# Tuning a minibinder against a Streptomyces ACB domain

The target is an ACB domain-containing protein from Streptomyces, possibly just one domain of it.

Target sequence: MSVGLDNPEFAQAAENIKRLTDTPDTDTRLKLYAYFQQAIIGDASTHAPAGTLDFAAKAKWHAWNEVRGMDQSEATLKYIELAKAVLQR

Starting minibinder: ESLKERVERLKAKVIRIFDRFMEEAAKFPTEAFFGVISDEEVEEISSLGRMVESVDDDEIKLALLERLLEIFTSLRERFERFIREEEEEQ

The two are predicted to dock like this:
């Protein structure tokens, strides 16, 4: 199975999510972000962003760090599954 | 203490509380974190943080930082209660 953007289903799901006008709640958006980053890059950096008032950056890192160790093929499937559920709301 | 010095002191305090809170929250699943904070609070925190960095008026910066301090203090207390309850179940 192709991973990340080399997977056509993943790439299409990401494009469809980007076009949403009725955005899901924050927890769901962060899970989508986390699976996306894990599928494309792998593990988050070892250090959370610090010394800033940028809540979004800190929250994004925490969500991504939660899936540390998940392989890219699993993250690819998890992203697709969650994206389909969101798109069918 | 000048107004500018008060802004910097309060900003450093807010950042320290925020960083410490996020470090503790990282030990738990994100579902636990979103169990103690509402979507409205997430949006308010994000907006206030952006405004602190964009406005030039120090009195406005202080008001924004005081509001952030209120929110983080409340959030920390709620999360600390959550942690204690989890430890008591162990």
């Amino acid at each position: 199975m192709s991973v990340g953007l080399d997977n056509p289903e993943f790439a299409q799901a990401a494009e469809n999510i980007k076009r949403l006008t009725d955005t899901p709640d924050t927890d769901t958006r962060l899970k989508l972000y986390a699976y996306f980053q894990q599928a494309i890059i792998g593990d988050a950096s070892t250090h959370a962003p610090a010394g800033t008032l940028d809540f979004a950056a800190k929250a994004k890192w925490h969500a991504w760090n939660e899936v540390r160790g998940m392989d890219q093929s699993e993250a690819t499937l998890k992203y697709i599954e969650l994206a389909k559920a969101v798109l069918q709301r | 203490e000048s107004l500018k010095e008060r802004v910097e002191r309060l900003k450093a305090k807010v950042i320290r509380i925020f960083d410490r809170f996020m470090e503790e929250a990282a030990k738990f699943p994100t579902e636990a974190f979103f169990g103690v904070i509402s979507d409205e609070e997430v949006e308010e925190i994000s907006s206030l943080g952006r405004m602190v960095e964009s406005v030039d008026d120090d009195e406005i910066k202080l008001a924004l930082l005081e509001r952030l301090l209120e929110i983080f203090t409340s959030l920390r207390e709620r999360f600390e209660r959550f942690i204690r309850e989890e430890e008591e179940e162990q």

None of these binders has been made or assayed, so all structures and binding effects are predictions.

## Around the target's L53 and F55

The first variant makes the mutation I45->L in the binder's third helix, and it ranks about level with the start. Leucine rests against the target's F55 just as isoleucine does, so either hydrophobic shape seems to suit the ring. The starting design remains the current lead.

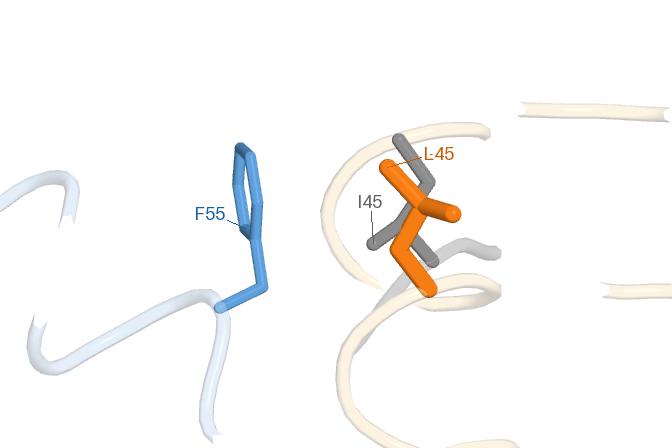
I45->L beside target F55, with the old side chain in gray, the new one in orange and the target residue in blue. These views use one predicted model apiece and draw its polar contacts as dashes; only those that persist from model to model count as bonds in the text.

M22->F/V52->I, in helices 1 and 3, also leaves the ranking essentially unchanged and is not kept. The binder's M22 lies against target K58 and H62, whereas phenylalanine keeps K58 and trades H62 for F55 and A59. Binder position 52 meets target L53 with either side chain. Nearby, binder V14 reaches target L53, while binder I15 leaves target T52.

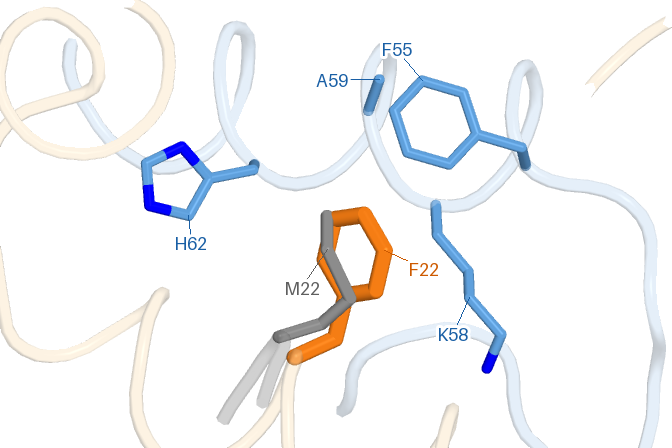
M22->F with target F55, K58, A59 and H62.

L65->H, in helix 4, is disfavored by the calculation and dropped. The original leucine only grazes target L53, yet with histidine the binder can no longer be placed reliably on the target. So faint a contact hardly explains that.

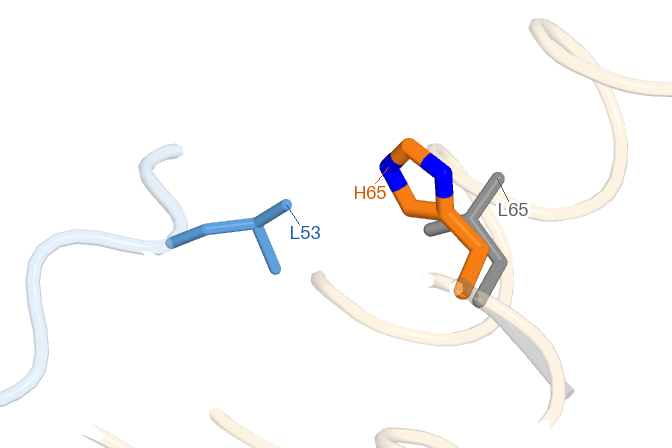
L65->H near target L53.

L65->F ranks worse too, again leaving the binding arrangement uncertain. With both a polar ring and a hydrophobic ring faring poorly, one inference is that leucine's shape matters to the binder's own helical packing. The binder keeps L65.

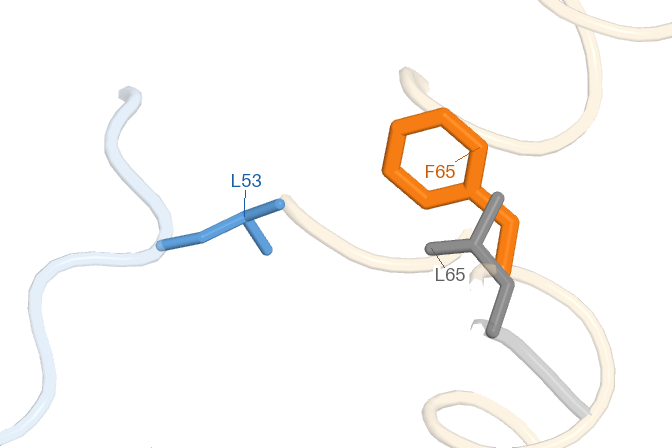
L65->F near target L53.

## The binder's first loop and the helices around it

With F28->Y, in the loop after helix 1, the modelled interface improves, and this variant becomes the current lead. Phenylalanine has no consistent partner on the target, and tyrosine merely brushes target E66. The clearer change is at binder D39, which now sits against target D25 and hydrogen-bonds to the backbone of target T26. The added hydroxyl may therefore act indirectly, by adjusting how the binder sits.

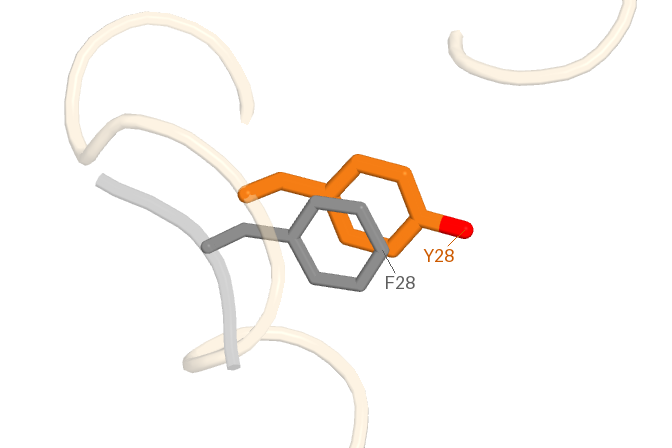
F28->Y, with no target residue near enough to be drawn.

The calculation disfavors D39->N in helix 3, so aspartate stays. It touches target D25 and hydrogen-bonds to both the backbone and side chain of target T26, while asparagine scarcely reaches either residue. Hydrogen bonds appear elsewhere, from binder A25 to target H62 and binder T30 to target E66, but do not compensate. Since the side chains are similar in size, the likely difference is that a charged carboxylate is the stronger hydrogen-bond acceptor.

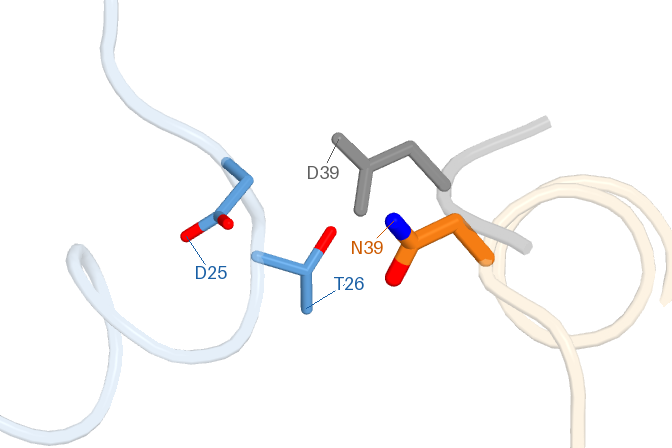
D39->N with target D25 and T26.

Tried alone, M22->F ranks worse than the current lead and is set aside. The ring again leaves target H62 for F55, K58 and A59. Binder V14 and F18 gain contact with target L53, but binder E53 loses it, and binder L68 parts from target F55. A rigid ring may be harder to accommodate here than flexible methionine, although the earlier neutral pairing with V52->I suggests the cost depends on its surroundings.

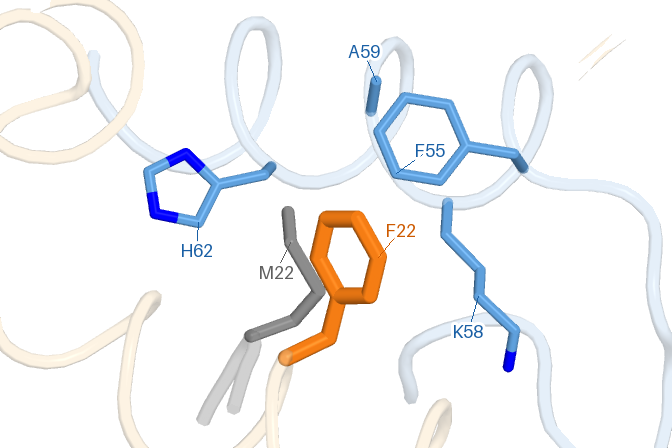
M22->F among target F55, K58, A59 and H62.

P29->A, in the binder's loop, makes no real difference, and proline is retained. Both residues only skim target E66. Next door, binder T30 exchanges its packing against that glutamate for hydrogen bonds to it, a reminder that extra hydrogen bonds need not improve a design.

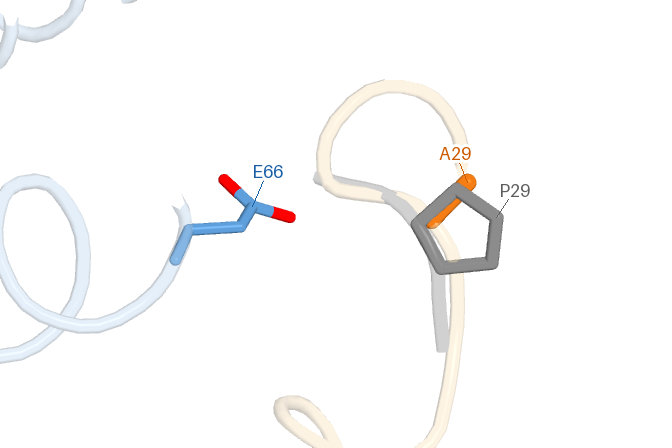
P29->A near target E66.

F34->Y, in helix 2, is neither favored nor disfavored, so the lead keeps phenylalanine. Either ring covers target T26, D27 and L30. The hydroxyl seems tolerated without being useful, even though a hydrogen bond forms between binder T30 and target D27.

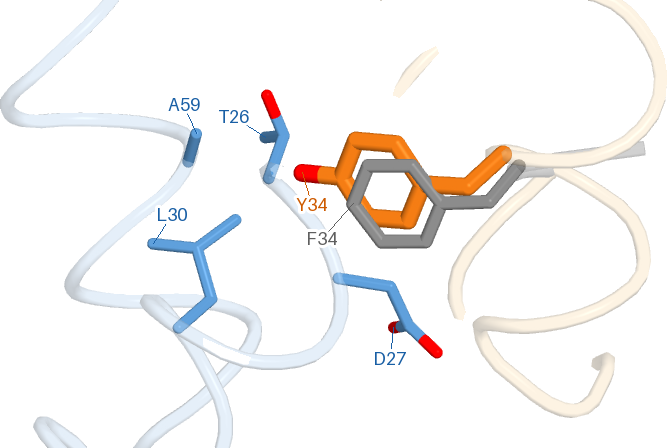
F34->Y with target T26, D27, L30 and A59.

## The target surface from L53 across to T26

F18->M, in helix 1, is favored by the calculation and joins F28->Y in the current lead. Where phenylalanine contacts target F55 and K58, methionine also reaches L53. Its neighbors engage too: binder V14 meets target L53, and binder M22 adds target F55 and K58, although binder E53 and L68 lose their contacts with this patch. The flexible chain plausibly lets helix 1 settle more closely around these hydrophobic groups.

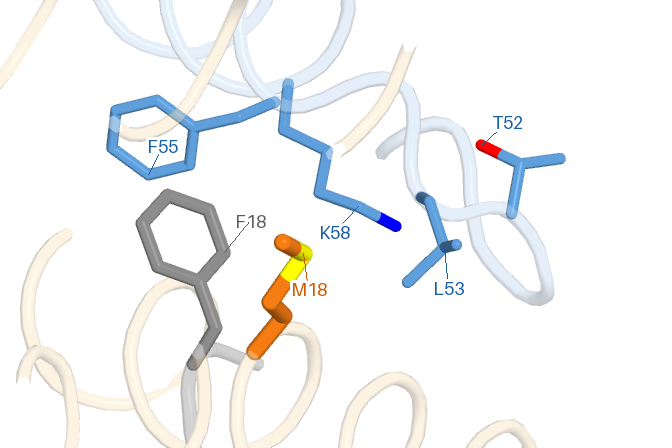
F18->M with target T52, L53, F55 and K58.

S46->F, in helix 3, ranks better and is carried forward. The small, polar serine hardly reaches target F55 and A56, but phenylalanine fits against both and extends to T26 and A59. It appears to fill an unused space lined by an aromatic ring and methyl groups. Contacts also form from binder F21, A26 and L65 to target F55, W61 and L53, respectively.

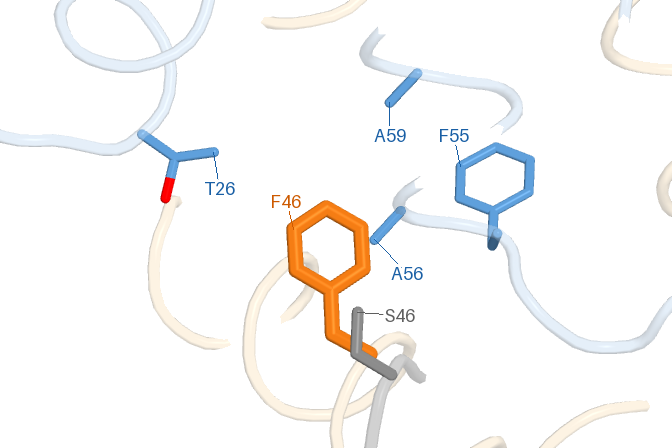
S46->F with target T26, F55, A56 and A59.

The modelled interface holds steady under F34->L, which is not adopted. Leucine covers the same target residues, T26, D27 and L30, though binder D39 loses its hydrogen bond to the target's T26 backbone. Together with the tyrosine variant, this suggests that binder position 34 can do its job with a sizable hydrophobic group, aromatic or not.

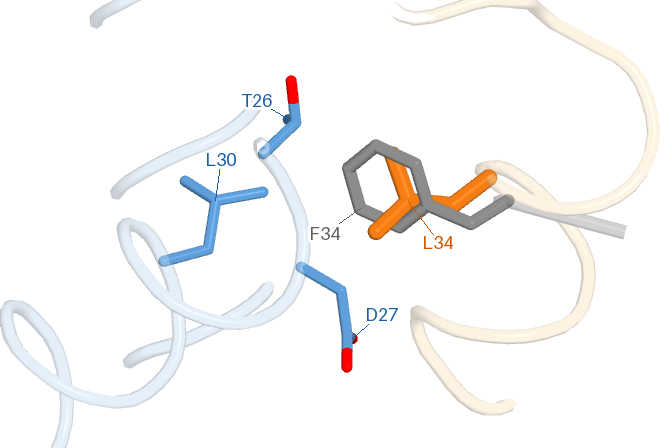
F34->L with target T26, D27 and L30.

## Helix 1 and the target's G51 to H62

With I15->T/M22->F, the modelled interface deteriorates sharply, and the lead is unchanged. Binder I15 spans the target's loop residues G51, T52 and L53, while the smaller, more polar threonine misses L53. This time phenylalanine at binder position 22 keeps target K58 and H62 but loses F55. Binder A26 and L65 also separate from target W61 and L53. Thinner hydrophobic coverage is a plausible cause, but the threonine's share is not isolated.

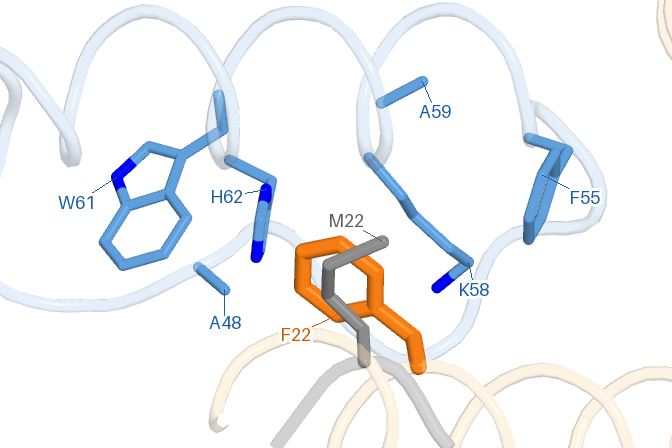
M22->F with target A48, F55, K58, A59, W61 and H62.

M22->F/E31->S ranks worse and is discarded. In helix 2, binder E31 forms a salt bridge with target K31 while lying near the like charges of target D27 and E66. Serine removes attraction and repulsion together. Meanwhile, the new ring swaps target H62 for A59, binder M18 and F21 both lose target F55, and binder A26 loses target W61. The ring may be displacing its neighbors, though either mutation could contribute.

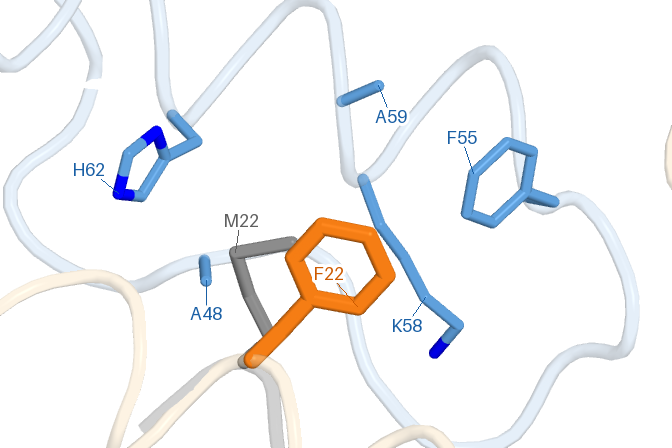
M22->F with target A48, F55, K58, A59 and H62.

A25->K/G49->M is strongly disfavored by the calculation, and neither mutation is kept. In helix 3, methionine reaches target L53 and F55, where glycine only grazes L53. In helix 1, however, lysine lacks alanine's backbone hydrogen bond to target H62. Binder Y28 loses its own backbone bond to that histidine, and binder F21 and A26 come away from target F55 and W61. Added bulk at one or both sites may be wedging the surfaces apart.

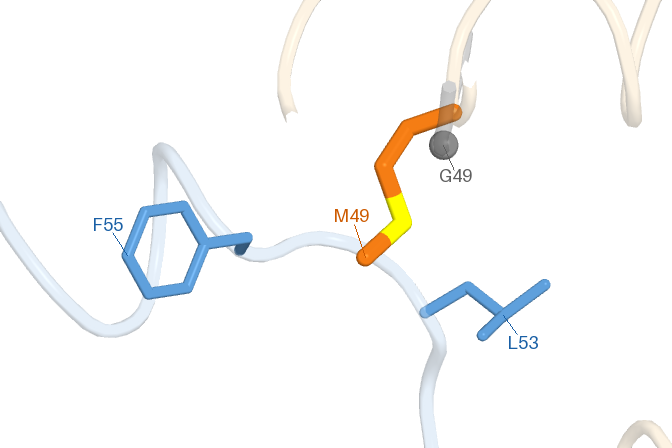
G49->M with target L53 and F55.

## The polar edge at the target's D25 to R29

G35->S/D39->E ranks better and becomes the current lead. Binder position 35, in helix 2, has no lasting target contact before or after. At binder position 39, glutamate preserves aspartate's contacts with target D25 and T26, including the hydrogen bonds, and adds a salt bridge to target R29. Its extra methylene probably brings the charge within reach of the arginine. That fits the earlier result with neutral asparagine, but the mutations arrive together, so neither can take sole credit.

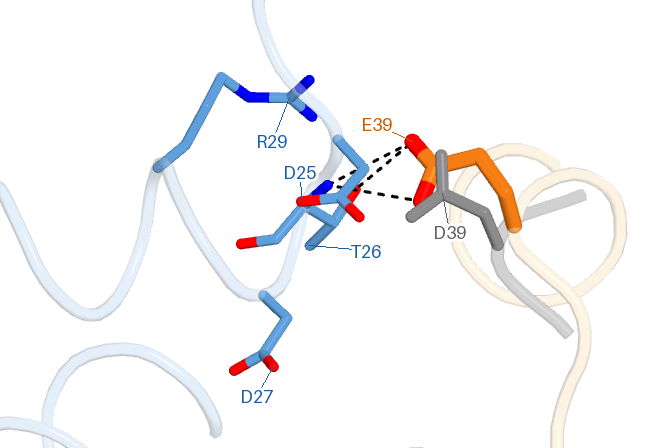
D39->E with target D25, T26, D27 and R29.

## The whole interface

The best design overall carries F18->M/F28->Y/G35->S/D39->E/S46->F. It ranks far better than the start, and its interface is predicted with confidence.

Final sequence: ESLKERVERLKAKVIRIMDRFMEEAAKYPTEAFFSVISEEEVEEIFSLGRMVESVDDDEIKLALLERLLEIFTSLRERFERFIREEEEEQ

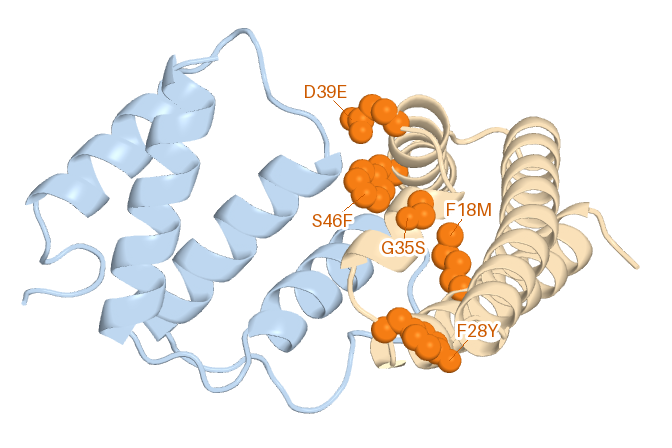
The final complex, with the target in pale blue, the binder in pale orange and the side chains that differ from the start as orange spheres.

The predictions favor a binder that surrounds the target's L53 and F55 with well-fitted hydrophobic side chains. Binder V14, I15, V52 and L65 gather around the leucine, binder F21, M22, F33, I45, F46 and F72 around the phenylalanine, and binder M18 touches both. Shape matters site by site: flexible methionine is preferred at binder positions 18 and 22, a large ring at 46 and leucine at 65. Position 45 accepts isoleucine or leucine, and position 34 accepts phenylalanine, tyrosine or leucine.

Around that core, the predictions favor an acidic residue at binder position 39, facing target T26 and R29, and tyrosine at binder position 28. The final model also pairs binder D19, E31 and E43 with target K58, K31 and R29, respectively. It holds target H62 through the backbones of binder A25 and Y28, and target E66 through binder T30.

The binder changes to avoid, by these predictions, are a neutral amide at 39, a ring at 65 and, in most settings, phenylalanine at 22. Threonine at 15, serine at 31 and long side chains at 25 and 49 also call for caution, though the evidence against them comes only from paired mutations.